How does a small protein get a grip on a surface that is oily in one place and charged in the next? Our site offered exposed aromatic rings alongside a patch where acidic and basic side chains sat close together. Covering such a surface means displacing water, and any polar group that loses its water needs something in return.

The target was a cAMP-binding protein from Cyanophyceae, with this sequence: MVASLPHFGAGGNFVEYPSRSFLPTVPNRLWLIESGYVRSYIYTEEGSLIVMGIWGPGEVVGAALYSIHPVYLETITPVQARSTAWVTYANKQHLYAAYLKQAEALLVIRSQKRVELMVTKLLQWLGQRFGQSLEQGQVLELRLTHQDIAEILGVTRVTITRTFGLLEQQGFMQRLSTQRIILREADVWHYQI

The starting design was a minibinder of 63 residues: GLEKHVEYLFDRYVDDGYSPKEAYEMLVEAAKAMEDPLAFLRATNRVYRRFGLGHLITVKADD

Folding the sequences together gives this model.
Amino acid sequence: MVASLPHFGAGGNFVEYPSRSFLPTVPNRLWLIESGYVRSYIYTEEGSLIVMGIWGPGEVVGAALYSIHPVYLETITPVQARSTAWVTYANKQHLYAAYLKQAEALLVIRSQKRVELMVTKLLQWLGQRFGQSLEQGQVLELRLTHQDIAEILGVTRVTITRTFGLLEQQGFMQRLSTQRIILREADVWHYQI
Amino acid sequence: GLEKHVEYLFDRYVDDGYSPKEAYEMLVEAAKAMEDPLAFLRATNRVYRRFGLGHLITVKADD
């Protein structure tokens, strides 16, 4: 019945999650992401979704990093992750520093006066963290819909769609398949419908 | 609240191309990851029941 839904994987304590599923937010649980991407977010009483972070391979995330609850850990892509215990985790300072660094970056990105600047700075930031250098430029394999980007930036999906169209017309980005984006050193691009 | 959040997720999944039944099943599975699985599941059942009623028998009400 739920073969396509999250379950513990074979081989010890790692788990495979399909896209748009949730990692448990048990207080003593941390997740080391081995592949794929997770967003952390809160949902306010007023009906606003606020993205608190984007987490990718090699990074560790869990509810214990957050003072606001409930916090949700949603997969953006298929994810493989391993759990570990918060209480015994040796380098908690590293985890807090990584979270603080993301929080600061998102604050600066969201403070831009123009949406096109928000978008380009977001894509630069993601490319720096998750991009892979190739002959043509950096490739970002993180697939984000226009709705995902809108939620990260706190703007509407329609605004994001319009902004991407403008950036493509100006030559700042090139659309590829839904799973591959080329980021150039002087230009930033990311596109997924 | 929780019900509004679940409604957002349900609507998002349907908009992403999942059938209403698939969206429901995804939310039932999601409840297992929540701090309060039963509250999330109850909210899921309420959202899904309202979807069925709204889809089948809702008429525009003049207030």

Every structure here was computed, and the effect of each swap was inferred from the modelled interface, with nothing measured.

We began in the binder's first helix. Given K4T, the candidate was expected to bind about as well as the starting design. Lys4 had rested against the target's Tyr43 and Gly47, and the shorter threonine reached only Tyr43. The glycine contact apparently mattered little, and the starting design stayed in place.

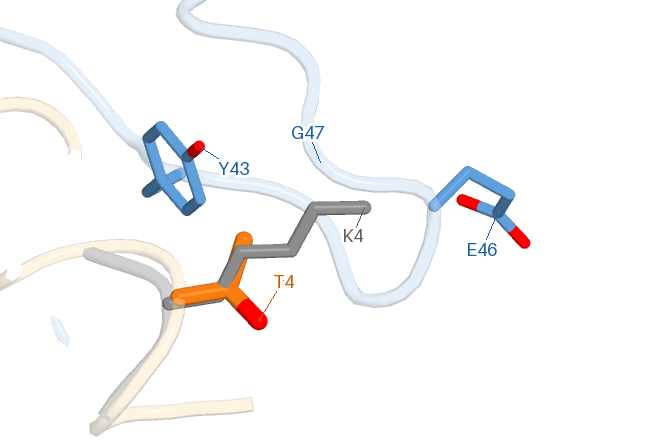
The K4T swap near target Tyr43, Glu46 and Gly47, with the old side chain in gray, the new one in orange and the target's residues in blue. Only one of the repeated predictions is pictured each time, with dashes for its possible hydrogen bonds; the text counts only contacts that most of the models share.

Incorporating R12A, further along that helix, was predicted to reduce affinity sharply. Arg12 had formed salt bridges with the target's Asp148 and Glu151 and leaned on Gln147, despite lying near the target's positive Arg20 and Arg39. With alanine, the binder could not be placed with confidence, which suggested that the attraction had outweighed the repulsion.

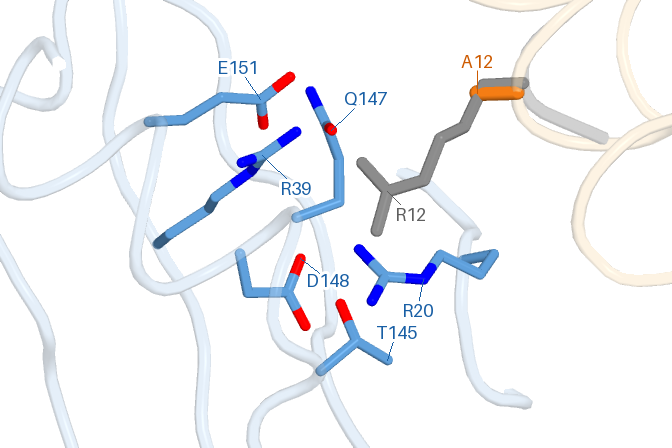
R12A laid onto the earlier pose, with target Arg20, Arg39, Asp148 and Glu151.

For A33L, in the second helix, predicted binding pointed steeply downward. Ala33 had nestled against the target's Phe22 and Pro24 while making a backbone-to-backbone hydrogen bond with Thr25. Leucine kept the packing but lost that bond, probably because its bulk held the two main chains apart.

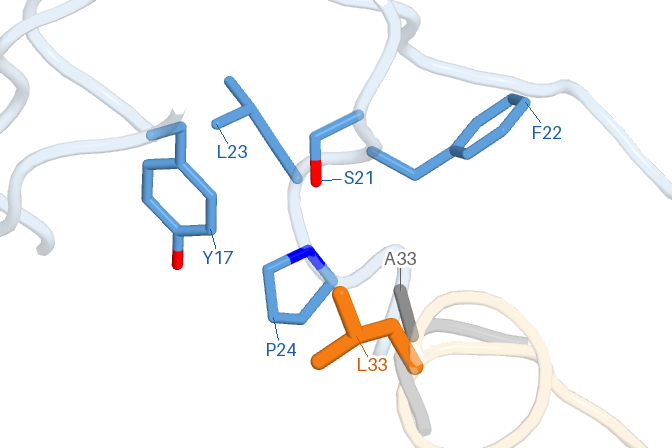
A33L beside target Phe22, Leu23 and Pro24.

Given R12M, the candidate was expected to fall far short of the best design so far. Methionine is long and flexible like arginine, but it has no charge to offer the target's Asp148 and Glu151. No reliable binding arrangement emerged, so length alone seemed insufficient.

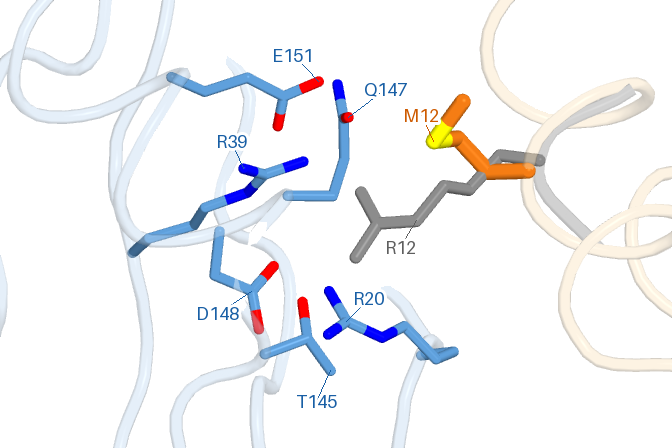
R12M superimposed on the earlier pose, with target Gln147, Asp148 and Glu151.

Incorporating E35G, in the loop after the second helix, left predicted affinity essentially unaltered. Glu35 had only grazed the target's Thr25, and glycine made no lasting contact. There seemed to be little to lose here, and the swap was not kept.

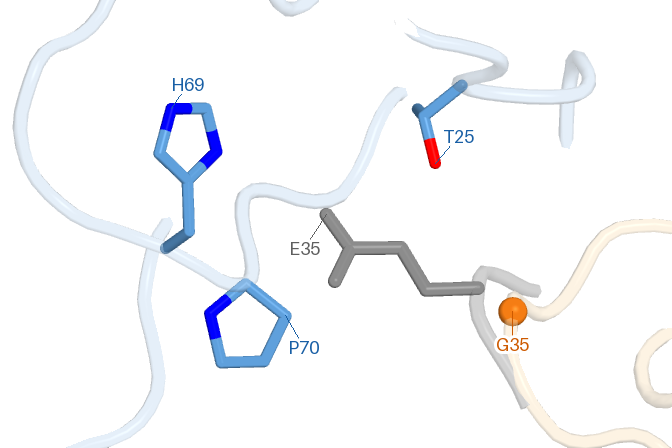
E35G near target Thr25, His69 and Pro70.

With R12K, the direction of predicted binding was downward. Lysine preserved the positive charge and the salt bridge to the target's Glu151, but gave up Asp148 and Gln147 while remaining near the target's arginines. Elsewhere, the binder's N-terminal end picked up contacts with target Tyr43, Glu45 and Glu46, while binder Tyr8 and Leu9 came away from target Tyr43 and Phe22, respectively. The setback was milder than with alanine or methionine, so charge probably helped. Lysine's compact ammonium group may simply span neighboring carboxylates less well than arginine's broad guanidinium.

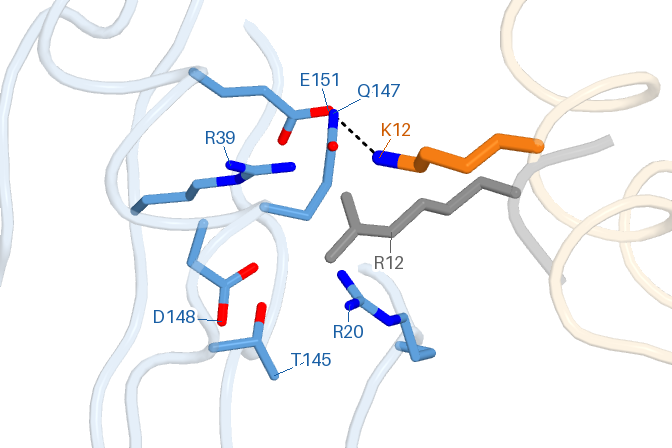
R12K among target Arg20, Arg39, Asp148 and Glu151.

Given E25Y, in the second helix, the candidate was expected roughly to equal the best design so far in binding. Neither glutamate nor tyrosine engaged the target consistently, so the new ring presumably had nothing to cover. The binder kept Glu25.

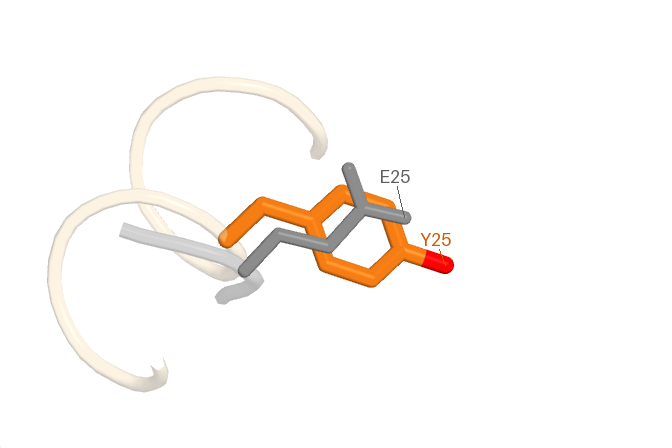
E25Y, with no target residue near enough to be drawn.

Incorporating A30Y, also in the second helix, made little difference to computed affinity. Ala30 had touched the target's Phe22, and tyrosine extended that contact to Ser21. The binder's Glu35 also settled against target His69 and Pro70 and hydrogen-bonded to the backbone of Val71. Notice that these extra contacts brought no evident advantage, and the alanine stayed.

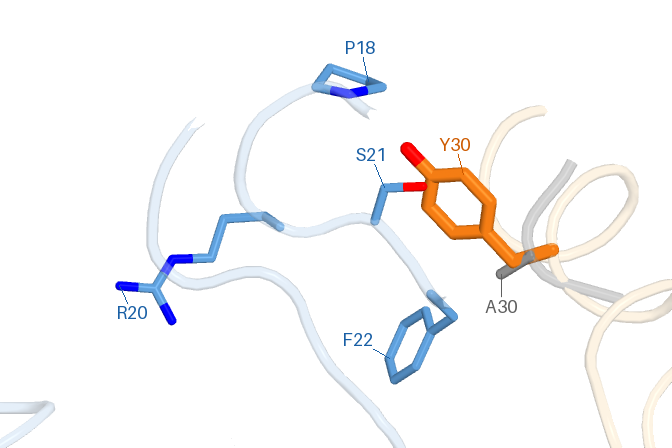
A30Y alongside target Pro18, Arg20, Ser21 and Phe22.

For Y8V, back in the first helix, modelled binding went down. Tyr8 had lain against the target's Tyr43 and Leu49 and hydrogen-bonded to Glu151, whereas valine retained only Tyr43. The binder's His5 also lost its hold on target Tyr41, and its Arg12 drew away from Gln147. New contacts from binder His5 and Glu35 to the target's loops apparently did not compensate. Tyrosine probably suited this boundary because its ring could meet nonpolar neighbors while its hydroxyl reached a charged one.

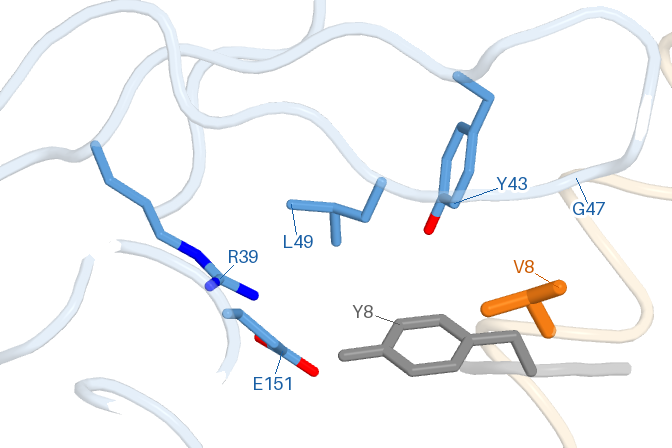
Y8V with target Tyr43, Leu49 and Glu151.

Given R12Q, the candidate was expected to bind far more weakly than the best design so far. Glutamine can donate hydrogen bonds, but being neutral, it cannot reproduce the salt bridges to target Asp148 and Glu151. The binder's placement became uncertain, suggesting that polarity was no substitute for charge.

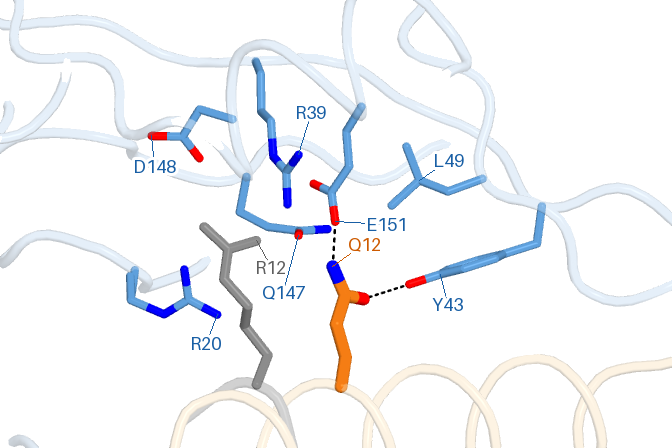
R12Q near target Arg39, Gln147, Asp148 and Glu151.

Incorporating R12Y was predicted to cut affinity heavily. A rigid phenol replaced the flexible, charged chain that had reached the target's acids. An aromatic ring can in principle stack against arginines such as the target's Arg20 and Arg39, but there was no trustworthy pose to support that here.

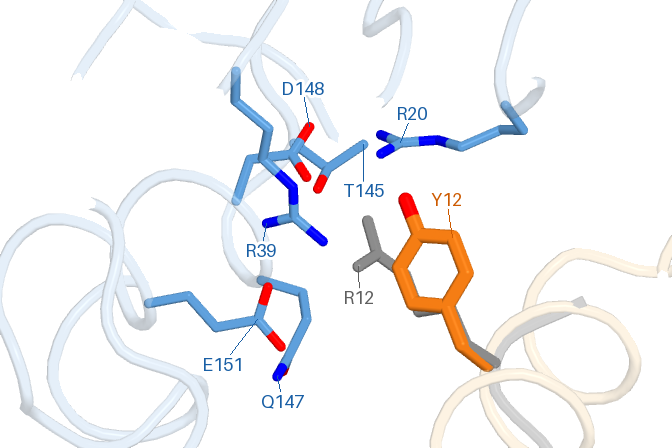
R12Y overlaid on the earlier pose, with target Arg20, Arg39, Asp148 and Glu151.

With R12F, predicted binding again moved far downward. Phenylalanine offered the target's Asp148 and Glu151 neither a charge nor a hydrogen bond, and the complex was once more poorly defined. The missing salt bridges remained the simplest explanation, and the starting design was still the best design so far.

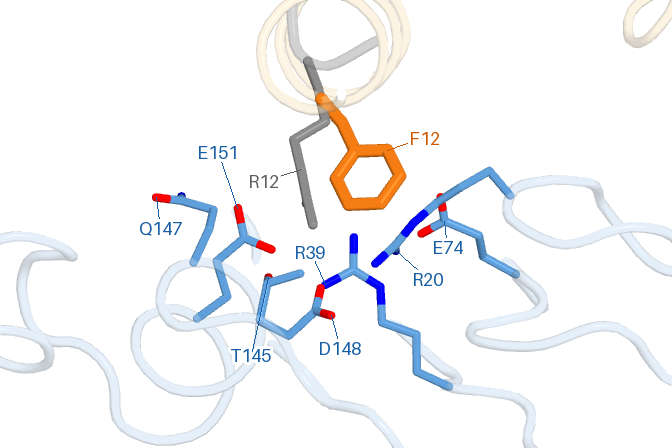
R12F placed on the earlier pose, amid target Arg20, Arg39, Glu74, Asp148 and Glu151.

Given H5F, in the first helix, the candidate was expected to surpass the best design so far in binding the target. His5 had sat among the target's Tyr41, Tyr43 and Tyr72, hydrogen-bonding to Tyr41 and Tyr72. Phenylalanine surrendered those bonds, kept the packing and also reached target Phe22. Meanwhile, binder Tyr8 gained a hydrogen bond to target Arg39, binder Glu35 met Pro70, and binder Arg12 slipped off Gln147.

Why might that trade pay? A histidine must shed water to enter an interface, and its new hydrogen bonds may do little more than repay that cost. A larger, nonpolar ring probably fitted this aromatic cluster better. H5F was carried forward.

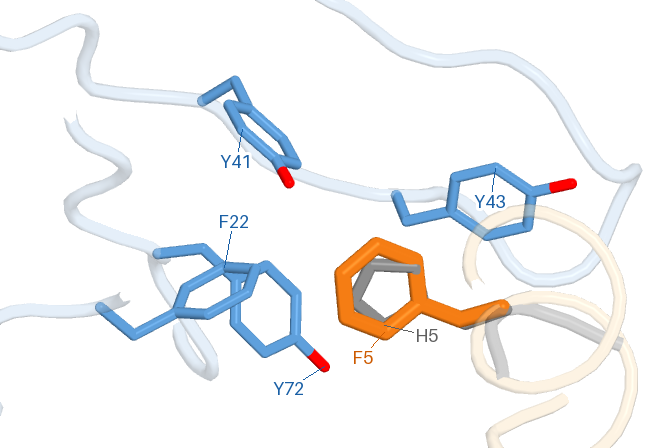
H5F among target Phe22, Tyr41, Tyr43 and Tyr72.

Incorporating A61V into the design carrying Phe5 was predicted to lower affinity. This position lay in the loop at the binder's C-terminal end, where neither alanine nor valine held any steady contact with the target. The contacts did not explain the loss, and the swap was dropped.

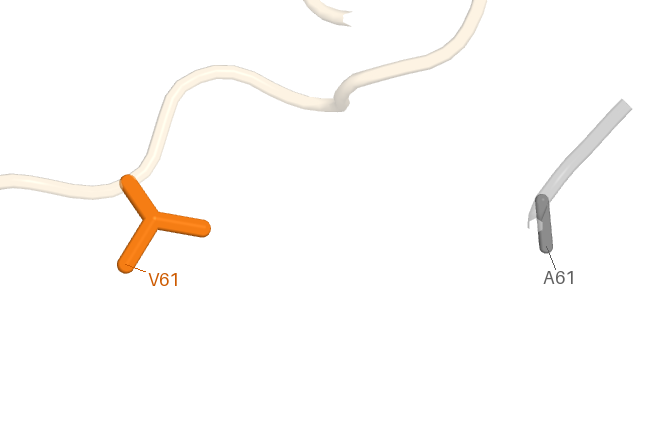
A61V, with the old binder laid onto the new pose and no target residue close enough to draw.

For K60P, next door in that loop, the direction of predicted binding was upward. Neither lysine nor proline made a persistent contact with the target, so the interface offered no direct explanation. Proline restricts the backbone and might have steadied the tail, although that is conjecture. K60P joined H5F in the best design so far.

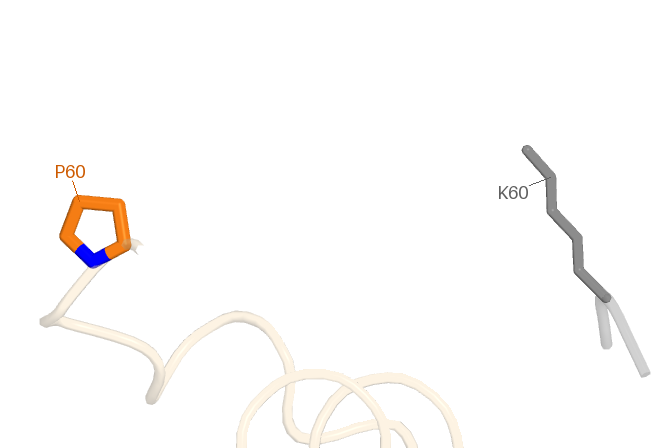
K60P, with the old binder superimposed on the new pose and no target residue within drawing range.

Given A61V again, now beside Pro60, the candidate was expected to fall short of the best design so far in binding. As before, neither side chain engaged the target steadily, which left the cause unclear. Valine had now been disfavored in both backgrounds, and Ala61 remained.

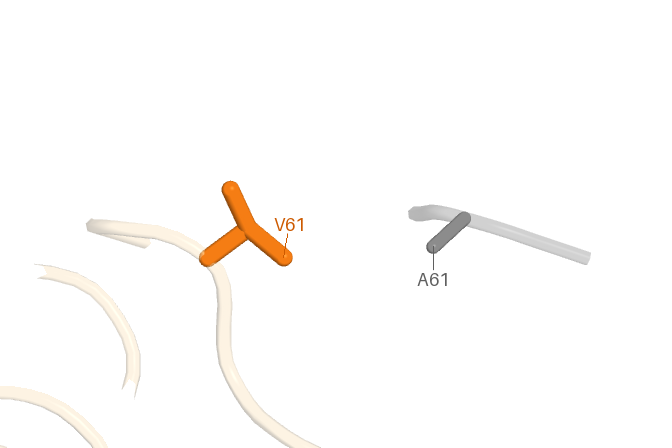
A61V, with the earlier binder overlaid on the new pose and no target residue near enough to show.

The best design overall therefore carried H5F and K60P. It was predicted to bind far better than the starting design, with a confidently modelled interface, and this was its sequence: GLEKFVEYLFDRYVDDGYSPKEAYEMLVEAAKAMEDPLAFLRATNRVYRRFGLGHLITVPADD

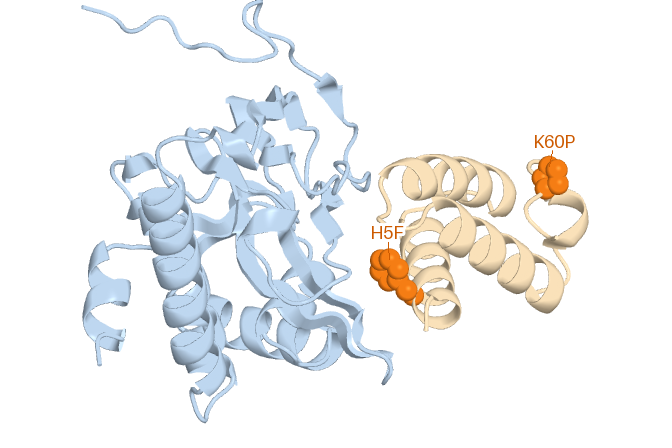
The whole final complex, with the target in pale blue, the binder in pale orange and the side chains that differ from the start as orange spheres.

So what did this target want from a binder? Along one face of the first helix, the predictions favored a progression from nonpolar to charged. They preferred phenylalanine at position 5, amid the target's Phe22, Tyr41, Tyr43 and Tyr72. At position 8 they preferred tyrosine, covering target Tyr43 and Leu49 while bonding to Arg39 and Glu151. At position 12 they preferred arginine, bridging target Asp148 and Glu151, over every alternative tried.

Around the target's Phe22, the binder's Leu9, Ala30, Ala33 and Met34 completed the packing. Position 30 tolerated a large ring, whereas position 33 did better with a small side chain and its backbone bond to target Thr25 intact. The swaps at binder positions 4, 25 and 35 mattered little, while the tail favored Pro60 and Ala61 for reasons the contacts did not reveal. Above all, the predictions argued against removing the charge at position 12, crowding position 33, or trading the tyrosine at position 8 for a short, nonpolar side chain.